Recognition of a Rhizobiaceae acyl carrier protein by a helical minibinder

A leucine near the start of a helix, its greasy side chain set between acidic neighbors, was the most distinctive residue of the site studied here. It belonged to the target, an acyl carrier protein from Rhizobiaceae, for which an 89-residue minibinder had been designed. Nothing was measured experimentally; all structures and effects on binding were computed predictions.

Target sequence: MEISGLPSRDASHQERTPIGNSRAEVAGRVREIIIEQLGVDAALAVDDASIVEDLGADSLELAQIVMMIEDEFDVEIPEEAADAITTVGTAIDFVVASTAKS

Starting binder sequence: SSFEEEKLKELVEEFKELLELLPDDRALRRDVISFYWKVVKEGEVSEEEIDEFFEYLIEKYGLDSEEQKELMEELKEVLKEILRVLKAQ

Predicted starting complex, target first:
């Protein structure tokens, strides 16, 4: 019996291999971009937080966050889509949709 | 907050106001904003690099009118002032 914390038993309960970027993985990376750019407490970067209204981003910070997301995930965010990215959650959802569909 | 923090806020607001006057060109706007953040985040950007960047913008985007050149000069000078404040901290 292997007790050393080897994840083989967890792997047998999860029948599937990872399927690319899960929402949780995307969320972690997107939140880190937002937290770092804005200098906000990680606890404030929740899905329904408005990037402008709740987290205090100005137009330069928001533009940089969008560009950092594009670079991190190798996606293009058209201006119309960038206008719709108003909360942390909508940013995450956009990236998930963009990286799943390609 | 310090006098330097207040001056920086004023300069950043001036920079944002000048950005509103840029031609409606997504690539130009992205280049300017990207370079702004390079200046703000990297400690080794020089005033000469700022000069070279704005010369590059004029050439790349064909910014030939007197109004456009004046705008580039204003953006450039505000960004140099931002750099000077950041280096003084």
């Amino acid at each position: 019996m292997e007790i050393s914390g080897l994840p083989s038993r967890d792997a047998s309960h999860q029948e599937r291999t990872p399927i690319g970027n899960s929402r949780a993985e995307v969320a972690g990376r997107v939140r880190e971009i937002i937290i770092e750019q804005l200098g906000v407490d990680a606890a404030l970067a929740v899905d329904d937080a408005s990037i402008v209204e709740d987290l205090g981003a100005d137009s330069l910070e928001l533009a940089q966050i969008v560009m950092m997301i594009e670079d991190e995930f190798d996606v293009e965010i058209p201006e119309e889509a960038a206008d719709a990215i108003t909360t942390v959650g909508t940013a995450i959802d956009f990236v998930v949709a963009s990286t799943a569909k390609s | 907050s310090s006098f330097e923090e207040e001056k920086l806020k004023e300069l950043v607001e001036e920079f944002k106001e000048l950005l509103e006057l840029l031609p409606d060109d997504r690539a130009l706007r992205r280049d300017v904003i990207s370079f702004y953040w390079k200046v703000v985040k990297e400690g080794e950007v020089s005033e000469e690099e700022i000069d070279e960047f704005f010369e590059y913008l004029i050439e790349k985007y064909g910014l030939d009118s007197e109004e456009q050149k004046e705008l580039m000069e204003e953006l450039k000078e505000v960004l140099k002032e931002i750099l000077r404040v950041l280096k003084a901290q």

The leucine was target Leu60. In the starting model it was surrounded by Lys16 and Leu19 from the binder's first helix and by Ile33, Tyr36 and Trp37 from its second. Binder Ile33 also reached target Ala63 and Met67. Salt bridges linked binder Lys16 to target Asp58, and binder Arg26 and Arg30 to target Glu70, while binder Lys41 formed a hydrogen bond with target Gln37. Every substitution below was made in the binder, and each design was built from and compared with the template, meaning the best design up to that point.

1. With Trp37→Met, the binder was predicted to bind the target less tightly. The tryptophan, on the second helix, had lain against target Leu60, Glu61 and Gln64 and formed a hydrogen bond with the Leu60 backbone. Methionine touched the same residues but had no donor to replace the indole NH. Binder Lys41 gained a salt bridge to target Glu61, which apparently did not offset the loss of that hydrogen bond, the Lys16 bridge to target Asp58 and the Ile33 contact with target Ala63.

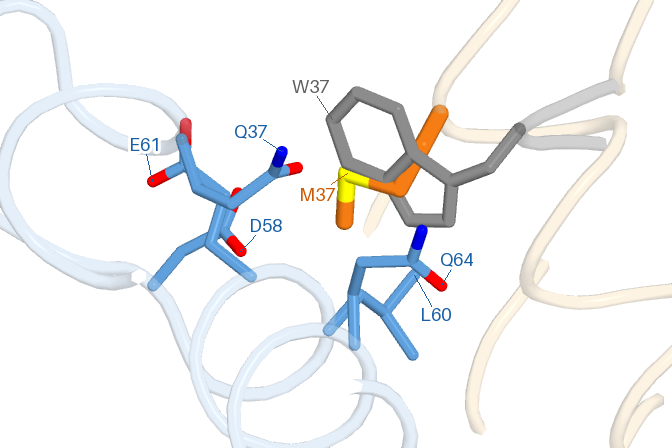
Trp37→Met near target Leu60, Glu61 and Gln64, with the old side chain in gray, the new one in orange and target residues in blue. In every panel, a dashed line is a polar contact in that particular model; the description keeps to bonds found in a majority of the models.

2. The substitutions Lys16→Glu/Arg26→Ile/Arg30→Ser greatly destabilized the predicted complex. No reliable binding arrangement emerged. The original side chains had all paired with target acids, Asp58 or Glu70, and Glu16 would have set a negative charge beside Asp58. Lost charge complementarity was a plausible cause, though no single substitution could be blamed.

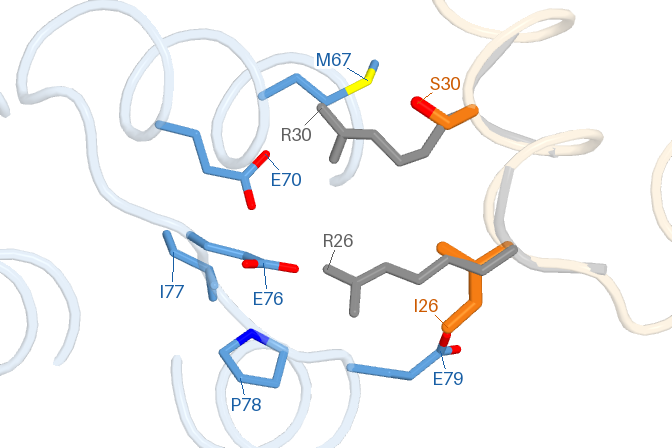
Arg26→Ile/Arg30→Ser near target Met67, Glu70 and Ile77, with the variant laid onto the template's pose.

3. When Leu19→Ile/Arg30→Glu/Ser34→Gly was modeled, the complex was strongly destabilized, and the binder's position became uncertain. Arg30 had rested against target Met67 while pairing with target Glu70, which a glutamate would be expected to repel. Glycine may also have weakened the second helix where Ser34 had grazed Met67. Neither effect was separated from the change beside target Leu60 at position 19.

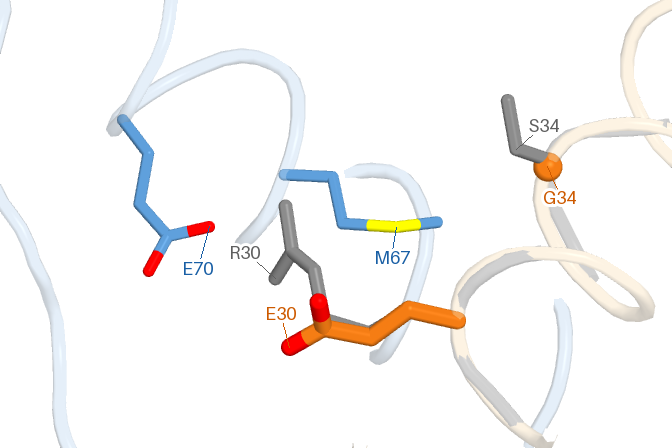
Arg30→Glu/Ser34→Gly near target Met67 and Glu70, with the variant superimposed on the template's pose.

4. With Lys16→Gln/Tyr36→Leu/Trp37→Asn, the binder was expected to bind far less tightly, and it could not be docked with confidence. All of the replaced residues had touched target Leu60. Exchanging both aromatic rings for smaller groups probably opened up the enclosure around that leucine, while neutral glutamine could not keep the salt bridge to target Asp58.

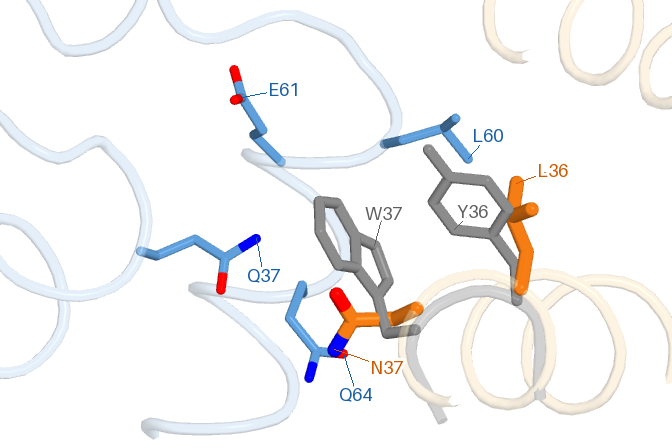
Tyr36→Leu/Trp37→Asn near target Leu60, Glu61 and Gln64, with the variant placed in the template's pose.

5. Tyr36→His severely destabilized the computed complex, leaving no well-defined binding mode. The tyrosine, on the second helix, had leaned against target Leu60. Histidine retained a flat ring, but a smaller and more polar one, which presumably made a poorer partner for a purely hydrocarbon side chain.

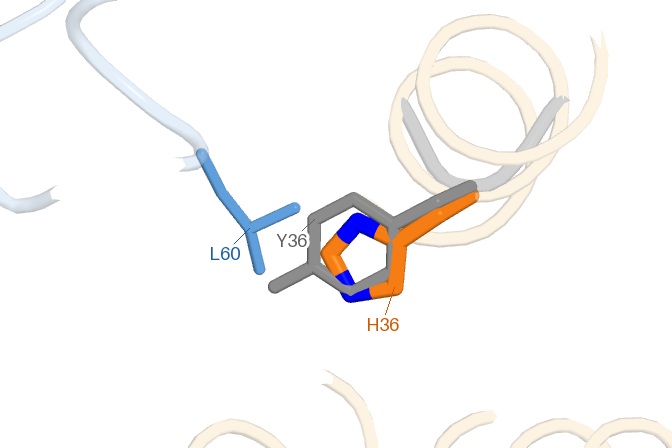
Tyr36→His beside target Leu60, with the variant overlaid on the template's pose.

6. When Leu19→Ile was modeled, the complex was essentially unaffected. The leucine, on the first helix, had been in contact with target Leu60, whereas its isomer, branched closer to the backbone, only brushed it. This contact seemed to contribute little, and the template was retained.

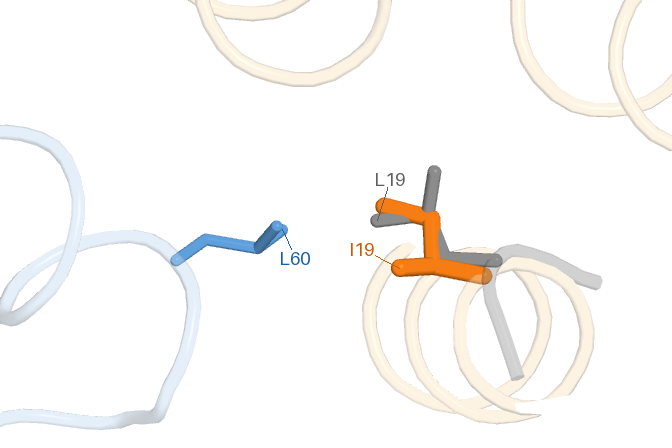
Leu19→Ile beside target Leu60.

7. With Arg26→Tyr/Trp37→Met/Ser65→Glu, the binder appeared in the model to bind less tightly. Tyr26 gave up the arginine's links to target Glu70 and the Ile77 backbone and lay against target Glu79. Met37 left target Leu60 and Glu61, settling by Gln64, Met67 and Met68, while loop position 65 made no lasting target contact. Methionine alone had been unfavorable in design 1, so the tyrosine's own effect could not be judged.

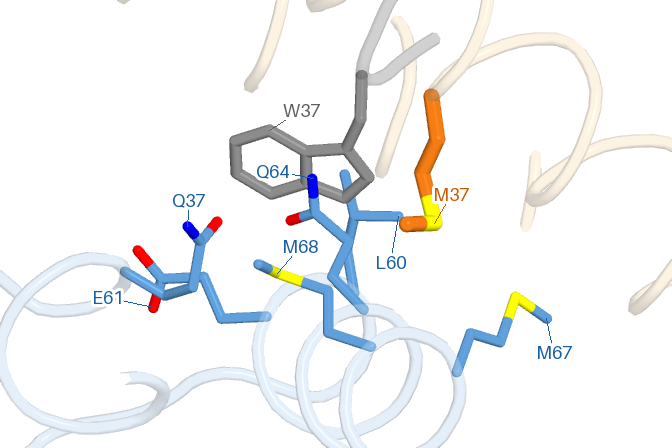
Trp37→Met amid target Leu60, Glu61, Gln64, Met67 and Met68.

8. The predicted outcome of Tyr36→Arg was a large destabilization, with no dependable placement of the binder. A positive charge might seem suited to an acidic target, but this position faced target Leu60. Like histidine, arginine probably failed to supply the broad, largely nonpolar face that tyrosine had offered.

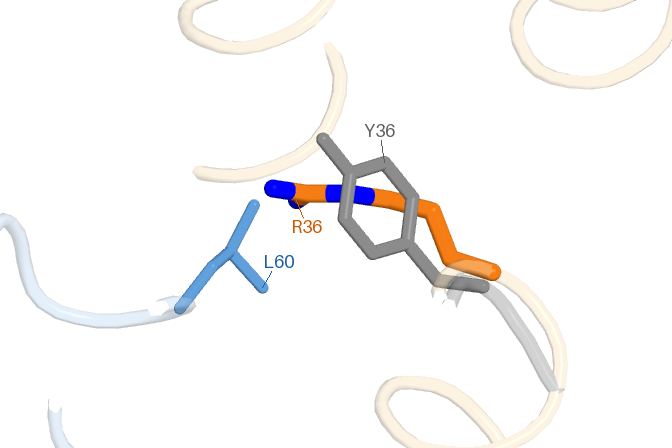
Tyr36→Arg beside target Leu60, with the variant laid onto the template's pose.

9. When Arg26→Trp/Ser34→Ala/Trp37→Met was modeled, the complex was greatly destabilized and its geometry was left in doubt. The design removed the arginine's bonds to target Glu70 and Ile77 along with the Trp37 hydrogen bond to target Leu60. The loss exceeded that from Met37 alone, perhaps because tryptophan fitted poorly at position 26, although the alanine near target Met67 could not be excluded.

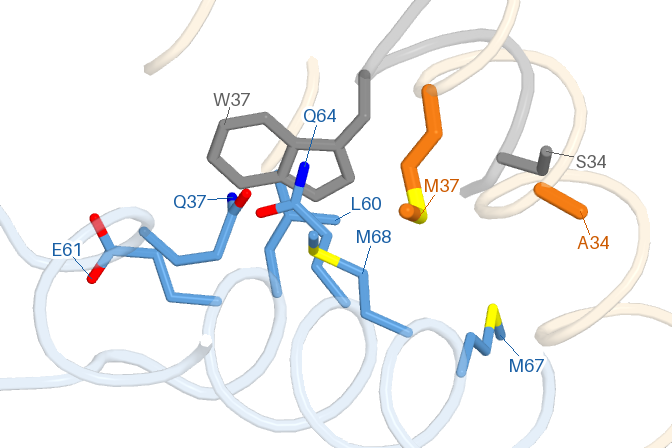
Ser34→Ala/Trp37→Met near target Leu60, Gln64, Met67 and Met68.

10. With Trp37→Gln, the binder was predicted to bind much less tightly, and no convincing docked structure was obtained. Glutamine can donate a hydrogen bond, but it lacks the rigid indole surface that had covered target Leu60, Glu61 and Gln64. Taken with methionine, it suggested that the position needed both nonpolar bulk and a well-placed donor.

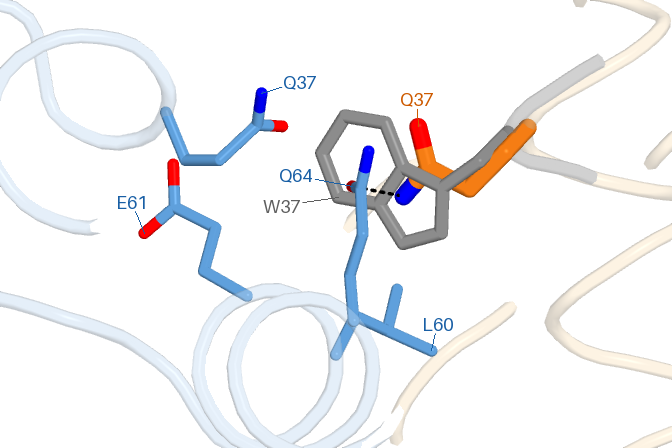
Trp37→Gln near target Leu60, Glu61 and Gln64.

11. Leu19→His left the modeled complex about as stable as before. Unlike the leucine, histidine made no persistent contact with target Leu60 or any other target residue. As in design 6, position 19 behaved as a dispensable edge of the enclosure, and the template stayed the same.

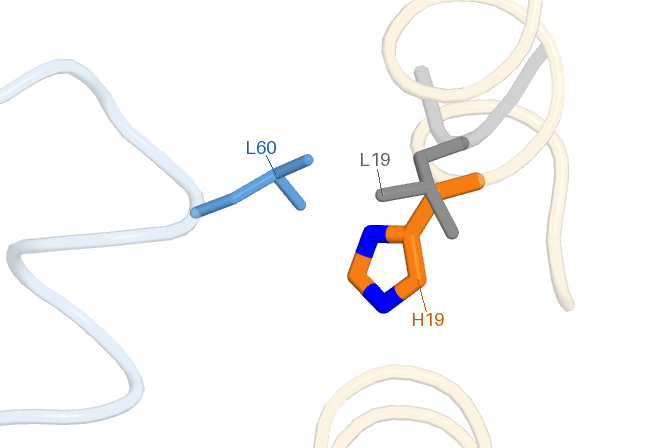
Leu19→His near target Leu60.

12. When Arg26→Tyr was modeled, the complex was greatly stabilized. This second-helix position lost its salt bridge to target Glu70 and its hydrogen bond to the target Ile77 backbone. The ring lay instead against target Glu79, and binder Ser34 came into fuller contact with target Met67. A rigid ring over the glutamate's methylene groups may have seated the helix better than a flexible arginine, with Arg30 still available to pair with Glu70. The contacts alone did not explain the size of the gain. This design became the template.

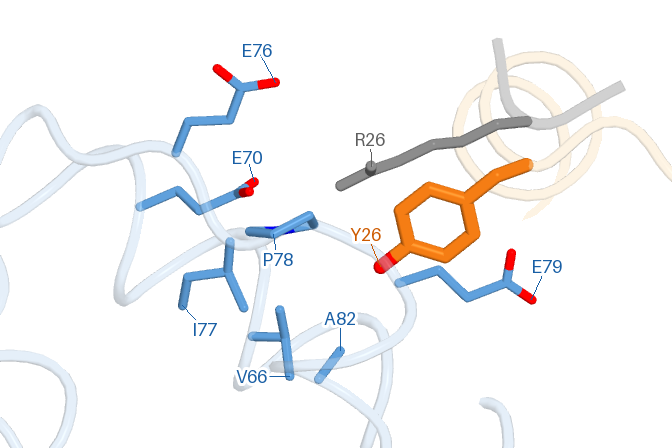
Arg26→Tyr among target Glu70, Ile77, Pro78 and Glu79.

13. With Tyr26→Lys/Arg30→Lys/Trp37→Tyr, the binder was expected to bind far less tightly, and its orientation was unresolved. Lys26 removed the ring from target Glu79, Lys30 kept a charge for target Glu70 but lacked the flat guanidinium group, and Tyr37 offered target Leu60 a smaller ring with a differently placed donor. Any of these might have been responsible.

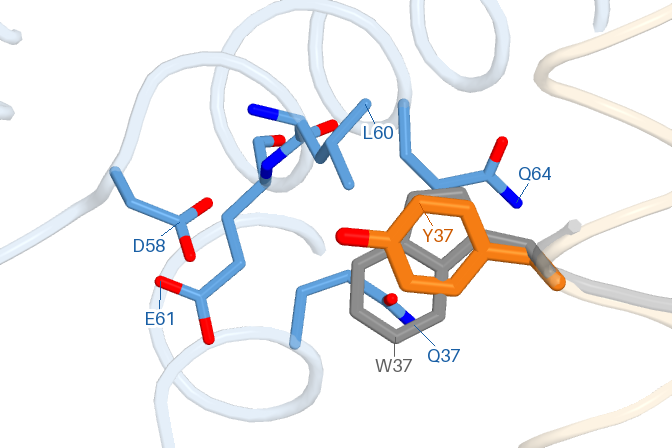
Trp37→Tyr near target Asp58, Leu60, Glu61 and Gln64.

14. Val40→Glu left the predicted stability of the complex practically unchanged. Neither residue, late in the second helix, made steady contact with the target, so the added charge was presumably too distant from its acids to matter. The substitution was not kept.

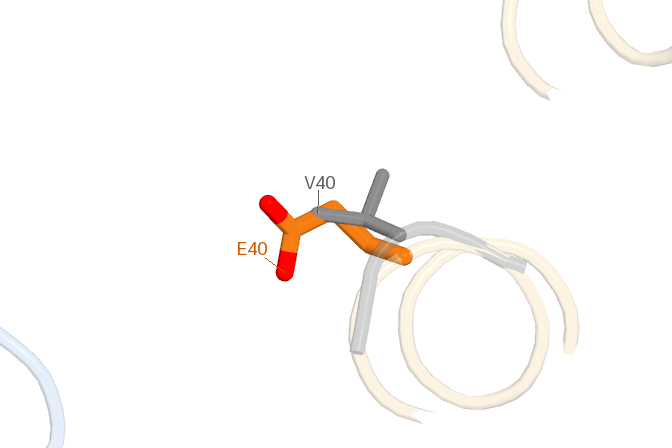
Val40→Glu, with no target residue close enough to be drawn.

15. When Ser34→Ala/Ser65→Arg/Glu70→Arg was modeled, the complex was stabilized. Ala34 preserved the contact with target Met67, and its methyl group may have suited both that nonpolar neighbor and the helix better than a hydroxyl. Binder positions 65, in a loop, and 70, in the fourth helix, had no steady target contacts before or after, but the added positive charge could have helped at long range. The contributions were not separated, and all three substitutions passed into the new template.

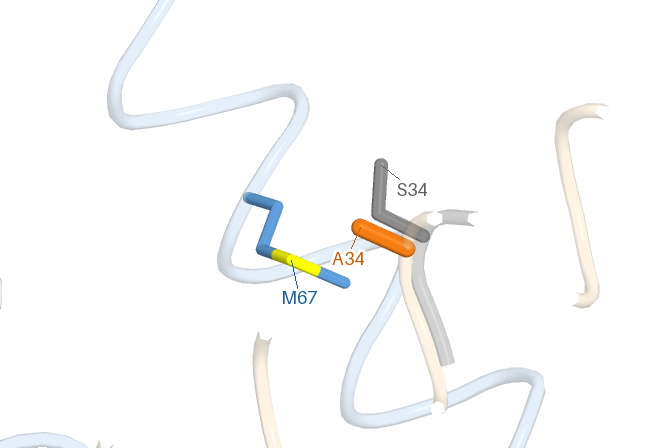
Ser34→Ala beside target Met67.

16. With Trp37→Met/Glu48→Arg/Leu75→Ile, the binder was computed to bind much less tightly. Met37 touched target Gln64 and Met67, abandoning the tryptophan's contacts with target Gln37, Leu60 and Glu61. Binder Ala34 lost target Met67, and binder Lys41 lost its hydrogen bond to target Gln37. Positions 48 and 75, in the third and fourth helices, stayed out of the interface, making methionine the likeliest cause.

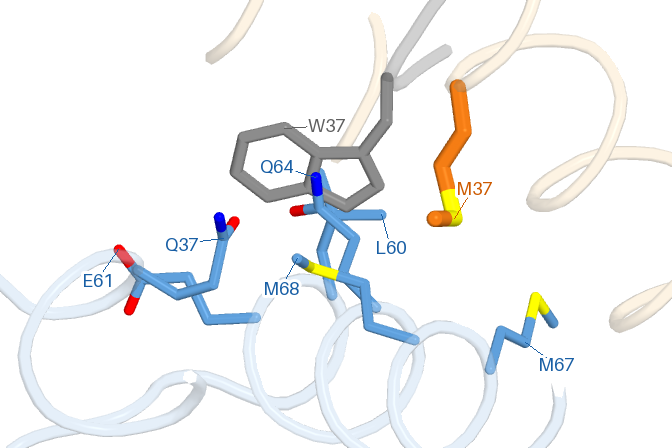
Trp37→Met near target Gln37, Leu60, Gln64 and Met67.

17. Tyr26→Met/Arg30→Lys/Tyr36→Thr sharply destabilized the predicted complex, and no trustworthy arrangement was found. The substitutions altered the contacts with target Glu79, with Met67 and Glu70, and with Leu60, respectively. Given the earlier results at position 36, the short, polar threonine was a strong suspect, but it was not tested alone.

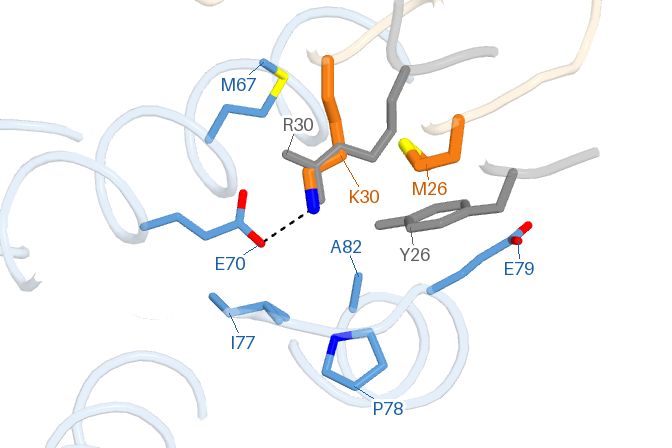
Tyr26→Met/Arg30→Lys near target Met67, Glu70 and Glu79, with the variant shown in the binding site.

18. When Glu42→Asp was modeled, the complex was largely unaffected. The substitution shortened a side chain in the loop after the second helix and kept its charge. Neither acid engaged the target consistently, and the template was left as it was.

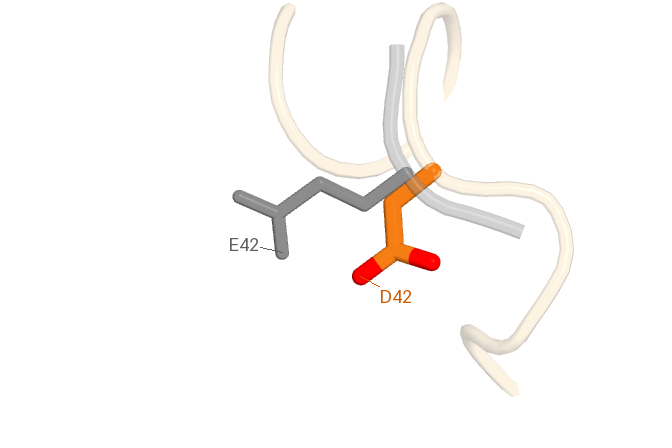
Glu42→Asp, with no target residue near enough to be shown.

19. With Trp37→Met, now on the template from design 15, the binder was predicted to bind far less tightly. Methionine again lay by target Gln64 and Met67, the hydrogen bond to the target Leu60 backbone disappeared, and binder Ala34 lost its contact with Met67. Binder Asp24 no longer sat close to the like-charged target Glu79, but any relief was evidently insufficient. This substitution alone was thus enough to account for a large loss like that of design 16.

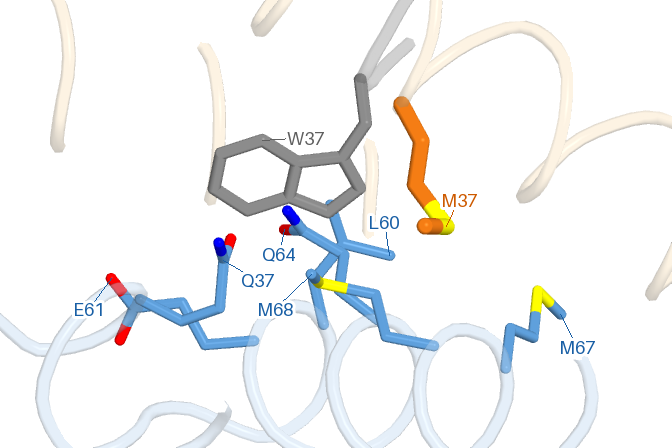
Trp37→Met near target Leu60, Glu61, Gln64 and Met67.

Design 15 was the best overall. It carried Arg26→Tyr/Ser34→Ala/Ser65→Arg/Glu70→Arg, had a confidently modeled interface, and was predicted to bind far better than the starting design.

Final binder sequence: SSFEEEKLKELVEEFKELLELLPDDYALRRDVIAFYWKVVKEGEVSEEEIDEFFEYLIEKYGLDREEQKRLMEELKEVLKEILRVLKAQ

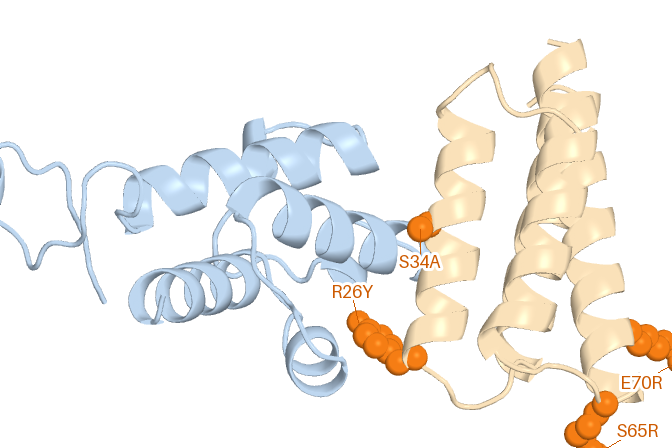
The whole final complex, with the target in pale blue, the binder in pale orange and the side chains that differ from the start as orange spheres.

The predictions favored a binder that enclosed target Leu60 with large aromatic side chains. Trp37 supplied both a broad surface and a backbone hydrogen bond, and Tyr36 supplied a ring that neither histidine nor arginine could replace. Binder Phe15, Lys16 and Ile33 completed the enclosure, with the nonpolar Ile33 extending to target Ala63 and Met67. Tyrosine at position 26, against target Glu79, gave the clearest gain, and a small residue at position 34 sat comfortably against target Met67.

Around this core, the favored model kept positive side chains at binder positions 16 and 30, facing target Asp58 and Glu70, and the donor Lys41 facing target Gln37. The case for Lys16 and Arg30 rested only on their contacts and on combined substitutions, as did any benefit of distant positive charge. Positions 19, 40 and 42 tolerated the changes tried. The predictions argued most firmly against smaller, more flexible or more polar replacements at positions 36 and 37, and more tentatively against acids facing the target's own carboxylates.